# A nanobody against a Nocardioides PASTA domain-containing protein

The starting design is a 113-residue nanobody modelled against the loops and strands of a PASTA domain-containing protein from Nocardioides. All structures and binding outcomes here are computed, not measured.

Target sequence: GTLFRGDEVRLVVSKGPELVTVPAGLVRSGVADATERLEALGFKVTTERSELYLGLGFVASVSPGEGEQVRKGSTITLYLV

Starting nanobody: QVQLQESGGGLVQPGGSLRLSCAASGTSIDDFLFGWYRQAPGKERELVASISFSDRTKYAESVEGRFTISRDNVKNTLYLQMNSLKPEDTAMYYCRDQSSGSWGQGTQVTVSS

Backbone model:
Amino acid sequence: GTLFRGDEVRLVVSKGPELVTVPAGLVRSGVADATERLEALGFKVTTERSELYLGLGFVASVSPGEGEQVRKGSTITLYLV
Amino acid sequence: QVQLQESGGGLVQPGGSLRLSCAASGTSIDDFLFGWYRQAPGKERELVASISFSDRTKYAESVEGRFTISRDNVKNTLYLQMNSLKPEDTAMYYCRDQSSGSWGQGTQVTVSS
Repeated sequence: GTLFRGDEVRLVVSKGPELVTVPAGLVRSGVADATERLEALGFKVTTERSELYLGLGFVASVSPGEGEQVRKGSTITLYLV
Repeated sequence: QVQLQESGGGLVQPGGSLRLSCAASGTSIDDFLFGWYRQAPGKERELVASISFSDRTKYAESVEGRFTISRDNVKNTLYLQMNSLKPEDTAMYYCRDQSSGSWGQGTQVTVSS
């Protein structure tokens, strides 16, 4: 972006692959809500049943995990309970 | 921060019973999903039982019918009632808060004659 206040126009140069942080709050959220949040950030989303699976439709864990930085467009797996 | 403290383990003869407790702080025991896991020497940690916020439960096949998971919301404590114990149940038992990913320190259960 461009900033002003005693400012000059700044050129922002991208340095290497764009990384996106896997957001917090995915664990314990509903599958649809988690998927929407992740897709809005440009992730691909897959779902798998966890060992805890009960058919409840909530996220038990995420891989890559919450808080990890990964390449934009990476696949995030939601393990369901 | 979430802290989990297991207790109630010990040495018991085959066919005996134990009740494990997991006192929780920094989280509510009726939140999301809690579980008991166990790890025997040289083996991977495995799920034993879990209980959801809606009181739905799941048990490992090897313990179904013998173990019961429950909780007491007033004491903020998770329980595992272990009946008809077998030598194969010998392990370190851990509770886990699935929401935070936190584990307790474990309590040893040894089933031996």

Numbering runs sequentially along each chain, not by an antibody scheme. Residues belong to the binder unless marked as the target's.

In CDR1, D31 forms a salt bridge with target R28, F32 rests against target R28, A60 and V81, and L33 meets target L52 and V81. Framework L47 lies on target E51 and L52.

In CDR2, F53 contacts target F58. R56 hydrogen-bonds to the backbone of target L54 and leans on target L56, while K58 bonds to the backbone of target E51 and Y53 and touches target L52. From CDR3, Q98 also touches target L52 and bonds to the backbone of target A60.

Each round alters the current lead, initially this design, and only changes that improve the prediction are carried forward.

## CDR1 and CDR2 on the target's surface

Q: Is F32->M in CDR1 predicted to strengthen or weaken binding?

A: It is predicted to weaken it greatly. Phenylalanine covers target R28, A60 and V81, whereas the methionine variant cannot be placed reliably. A flat, rigid ring probably fills this largely nonpolar patch better than a flexible chain.

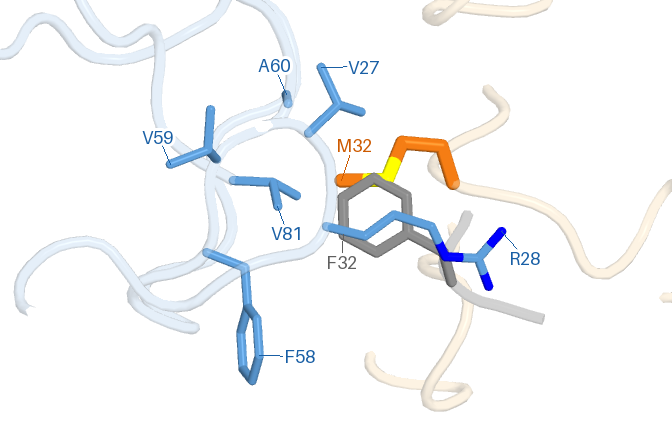
F32->M near target R28, A60 and V81, with the old side chain gray, the new one orange and target residues blue. The close-ups each come from a single predicted structure, whose polar contacts are dashed; the text counts only contacts that most of the models share.

Q: Should R56->Y in CDR2 make the binder stick better?

A: No, predicted binding stays roughly where it was, and R56 remains. Tyrosine gives up the hydrogen bond to the backbone of target L54 but lies against target L54 and L56. The added nonpolar contact may offset the lost bond.

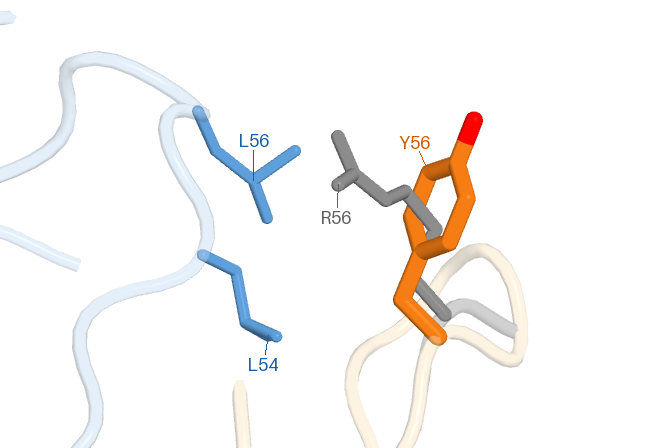
R56->Y beside target L54 and L56.

Q: Gain, loss or no change from S50->Q in CDR2?

A: A large predicted gain, making this the current lead. Serine only grazes target L52, while the longer glutamine rests on it and hydrogen-bonds to the backbone of target E51 and L52. That reach apparently outweighs the losses: L33 and Q98 leave target L52, and K58 loses its bond to target E51.

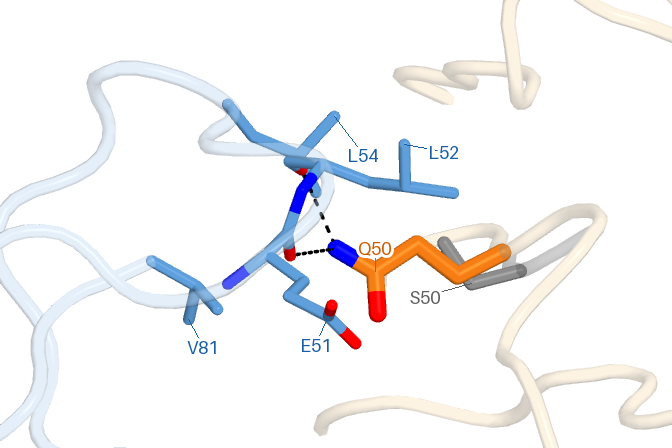
S50->Q with target E51, L52, L54 and V81.

Q: Do S54->N and R56->K, both in CDR2, compromise recognition of the target?

A: Yes, predicted recognition suffers. Position 54 stays at the fringe of target L56. Lysine keeps arginine's contact with that leucine but not its bond to the backbone of target L54, and Q50 loses its bond to target E51. The missing bonds may matter, but this round cannot separate the changes.

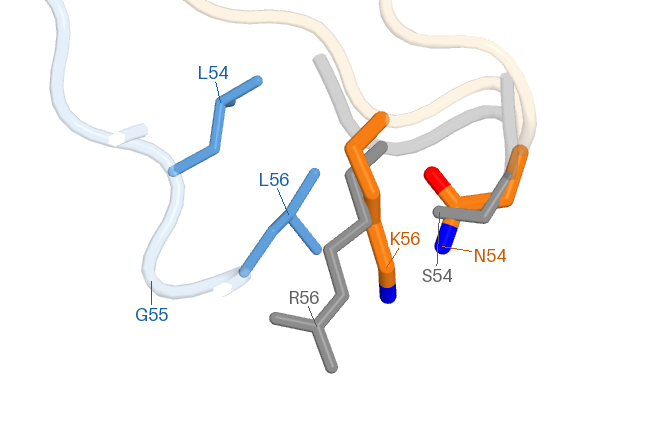
S54->N and R56->K near target L54, G55 and L56.

## Around target R28, A60 and V81

Q: Are S54->N in CDR2 and Q98->W in CDR3 predicted to strengthen or weaken binding?

A: They are predicted to weaken it sharply. In the current lead, S54 skims target L56, and Q98 sits on target A60 and bonds to its backbone. The variant has no dependable docking arrangement, and either change could be responsible.

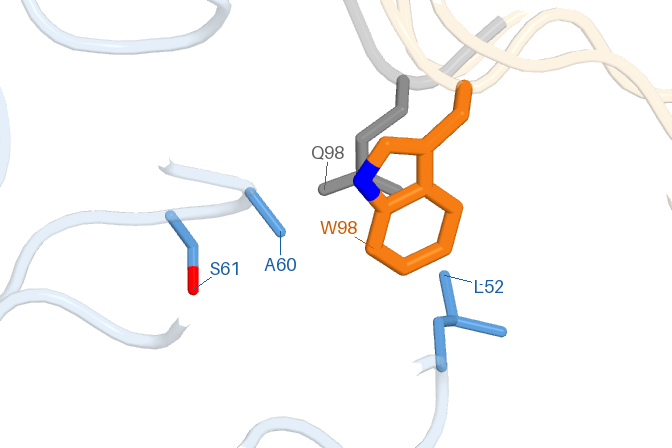
Q98->W near target L52, A60 and S61.

Q: Is L33->I in CDR1 expected to improve the binder's grip?

A: No, predicted binding gets worse. Both isomers touch target V81, and Q50 even gains contact with target L54. The contacts do not explain the decline.

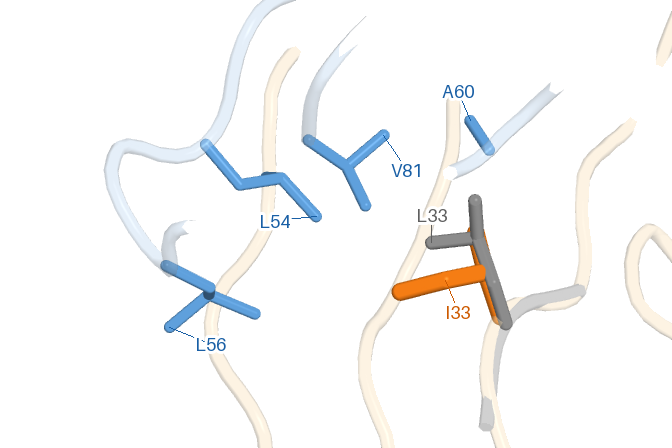
L33->I among target L54, L56, A60 and V81.

Q: Gain, loss or no change from D31->S in CDR1 with S99->L in CDR3?

A: A predicted gain, and both join the current lead. The salt bridge to target R28 gives way to a hydrogen bond from the backbone of S31. Leucine settles on target V27 and R28, which S99 hardly reaches, and F32 gains target V27. Extra nonpolar burial plausibly helps, though neither change is tested alone.

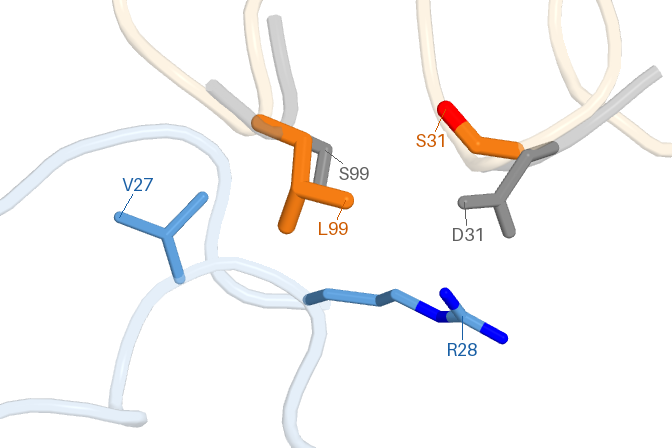
D31->S and S99->L beside target V27 and R28.

Q: With S31 and L99 in place, do S54->N and Q98->W compromise recognition?

A: Yes, predicted recognition is badly compromised. Q98's hold on target A60 and S54's faint contact with target L56 give way to a complex too uncertain to interpret. The updated CDR1 and CDR3 do not rescue this pair.

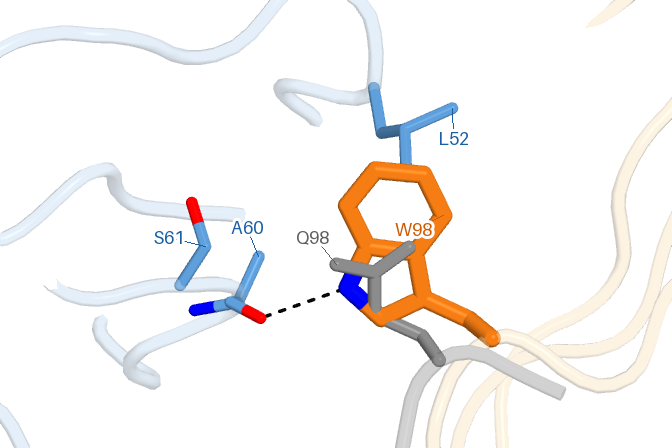
Q98->W with target L52, A60 and S61.

## CDR2 along the target's leucine-rich loop

Q: Is the CDR2 variant with S54->N and T57->K predicted to bind more strongly or more weakly?

A: Much more weakly, by prediction. Before and after, position 54 only brushes target L56 and position 57 only brushes target L54. Farther off, Q98 stops resting on target A60, which seems too little to explain so large a drop.

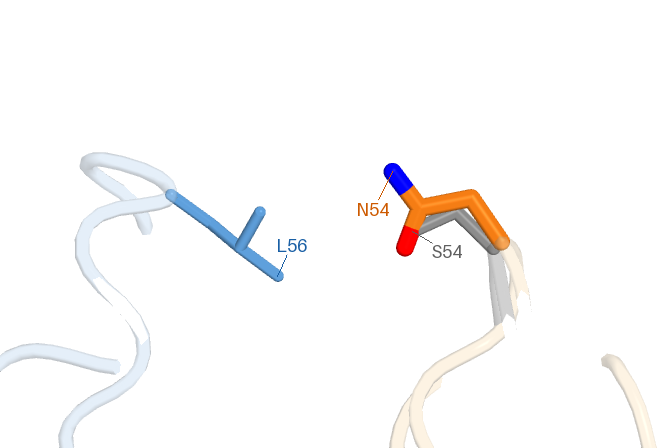
S54->N beside target L56.

Q: Would S52->T with R56->Y in CDR2 help the binder stick?

A: No, modelled binding worsens. Position 52 remains marginal to target L54 and L56. Tyrosine keeps contact with target L56 but lacks the bond to the backbone of target L54. K58 gains contact with target L54, while Q50 no longer rests on target L52, suggesting a less favorable seating of CDR2.

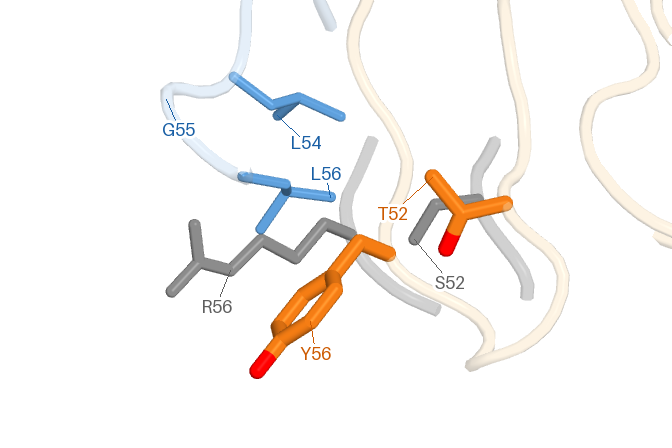
S52->T and R56->Y near target L54, G55 and L56.

Q: Gain, loss or no change from S54->N alone?

A: A large predicted loss. Serine and asparagine both scarcely reach target L56, so the contacts offer no explanation. Serine may suit the shape of CDR2 better, and this change may have burdened the earlier pairs containing it.

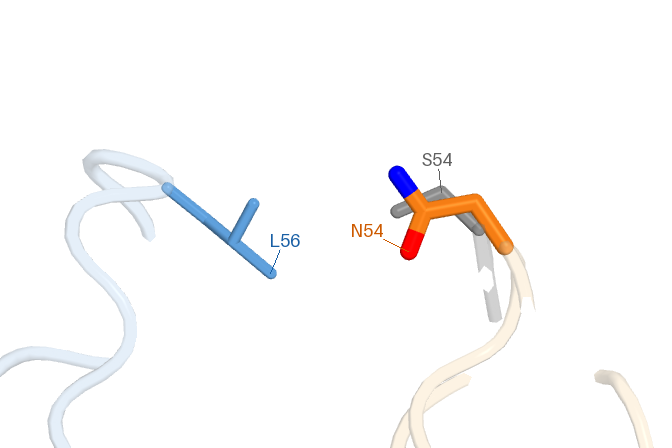
S54->N next to target L56.

Q: Do T57->E and Y59->W in CDR2 compromise recognition?

A: Yes, severely in the prediction. T57 and Y59 make only glancing contact with target L54 and L52, respectively, yet the variant finds no trustworthy placement. Added charge or bulk might disturb CDR2, but the cause is unresolved.

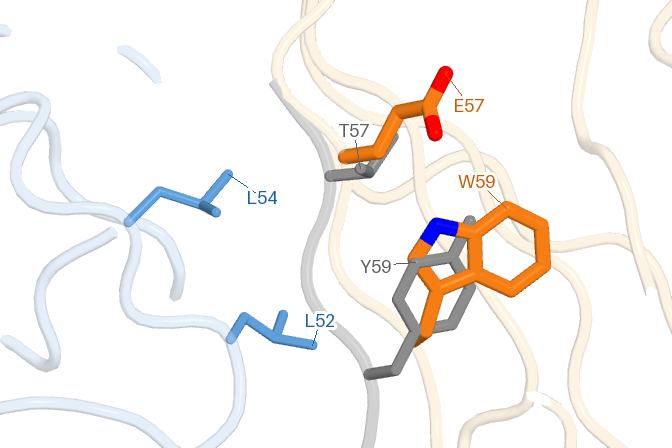
T57->E and Y59->W near target L52 and L54.

## The target's strand at F58 and A60

Q: Are S31->W and F32->L in CDR1 predicted to strengthen or weaken binding?

A: They are predicted to weaken it greatly. S31 bonds to target R28 and F32 spans target V27, R28, F58, A60 and V81, while the variant's contacts cannot be assigned. Losing the ring may hurt, as with methionine, but the bulky tryptophan could also contribute.

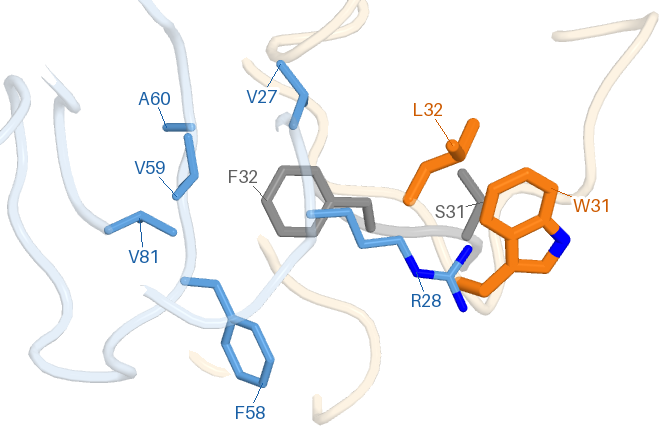
S31->W and F32->L laid onto the earlier design's pose, near target V27, R28, F58, A60 and V81.

Q: Should Q98->W by itself make the binder stick better?

A: No, predicted binding is far worse. Glutamine fits against target A60 and bonds to its backbone, but tryptophan leaves the binding arrangement uncertain. A slender polar side chain seems better suited to this strand.

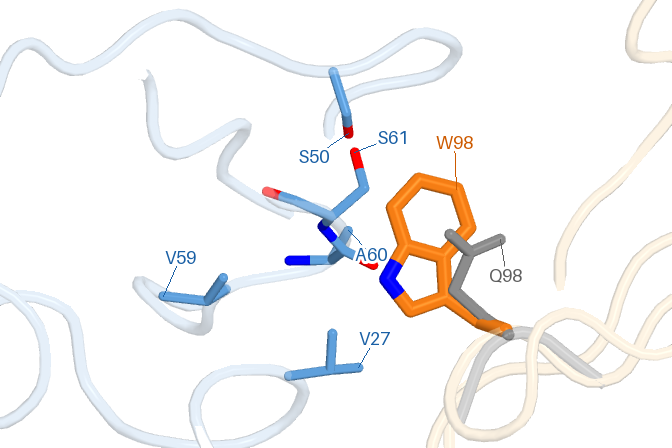
Q98->W laid onto the earlier design's pose, near target V27, V59, A60 and S61.

Q: Gain, loss or no change from S31->D in CDR1 with F53->K in CDR2?

A: A large predicted loss. The current lead has S31 bonded to target R28 and F53 against target F58, whereas the variant yields no credible complex. Since earlier designs accommodate D31, replacing an aromatic contact with a charge is the likelier cause, though it is not isolated.

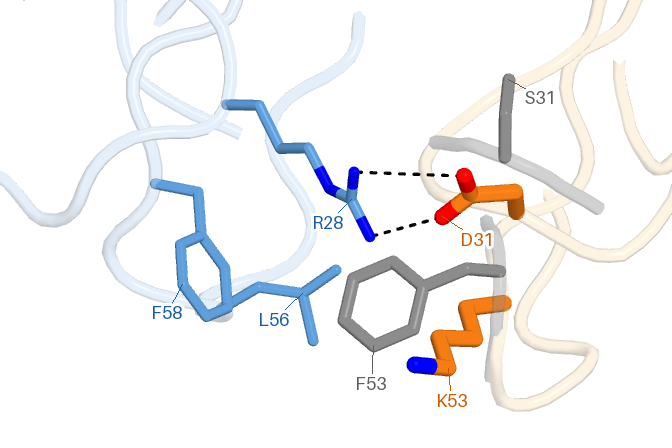
S31->D and F53->K with target R28, L56 and F58.

## The target's backbone at L54 and A60

Q: Do S52->A and R56->K in CDR2 compromise recognition?

A: No, predicted recognition improves, and both enter the current lead. Alanine, like serine, only skims target L54 and L56. Lysine preserves the bond to the backbone of target L54 and shifts its packing from target L56 to target L54. It lacks that bond when paired with S54->N, so its neighbors may matter, and neither change earns sole credit.

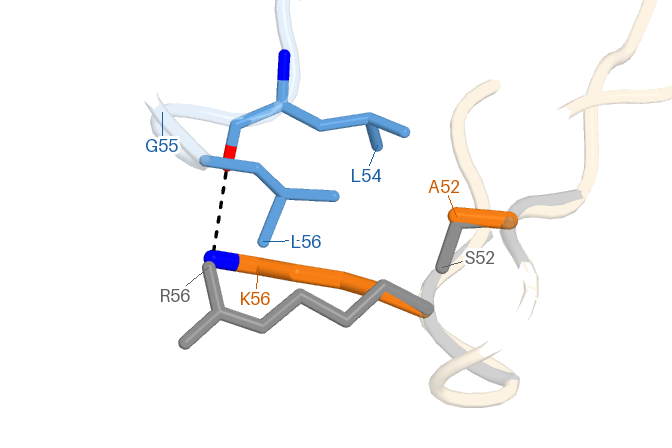
S52->A and R56->K beside target L54, G55 and L56.

Q: With A52 and K56 in place, is Q98->W predicted to strengthen or weaken binding?

A: It is predicted to weaken it greatly, so Q98 stays. Tryptophan retains both the packing on target A60 and the bond to its backbone, and adds contact with target L52. These contacts do not account for the loss, although the large ring may be awkward to accommodate.

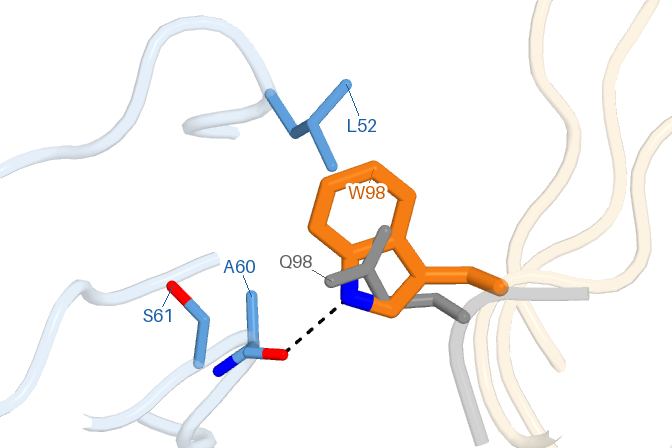
Q98->W beside target L52, A60 and S61.

## The whole interface

The best design carries D31->S, S50->Q, S52->A, R56->K and S99->L. Its interface is modelled with confidence, and it is predicted to bind far better than the start.

Final nanobody: QVQLQESGGGLVQPGGSLRLSCAASGTSIDSFLFGWYRQAPGKERELVAQIAFSDKTKYAESVEGRFTISRDNVKNTLYLQMNSLKPEDTAMYYCRDQLSGSWGQGTQVTVSS

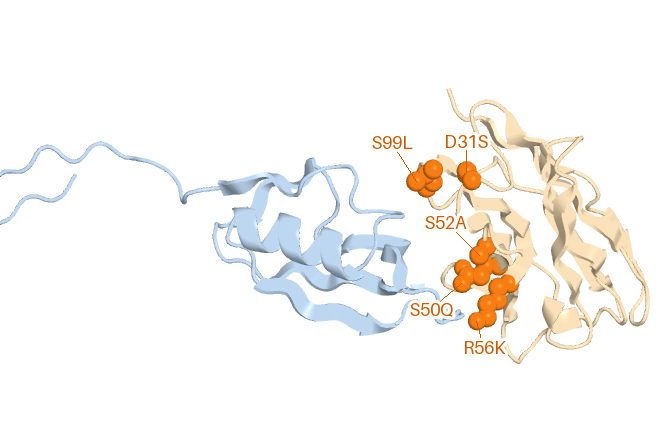
The final complex, with the target pale blue, the binder pale orange and side chains that differ from the start as orange spheres.

The predictions favor nonpolar cover combined with hydrogen bonds to the target's backbone. Aromatic F32 spans target V27, R28, F58, V59, A60 and V81. Around it, L33 meets target V81, F53 meets target F58, and L99 covers target V27 and R28. Alongside L99, a small serine serves at 31 without a salt bridge.

Long polar side chains reach the backbone: Q50, the clearest single gain, at target E51 and L52, K56 (together with a small A52) at target L54, and Q98 at target A60. L47 and K58 add cover over target L52.

The predictions disfavor methionine at 32, isoleucine at 33, asparagine at 54 and tryptophan at 98. They also disfavor S31->W with F32->L, S31->D with F53->K, S52->T with R56->Y, and T57->E with Y59->W, though that evidence applies only to the pairs.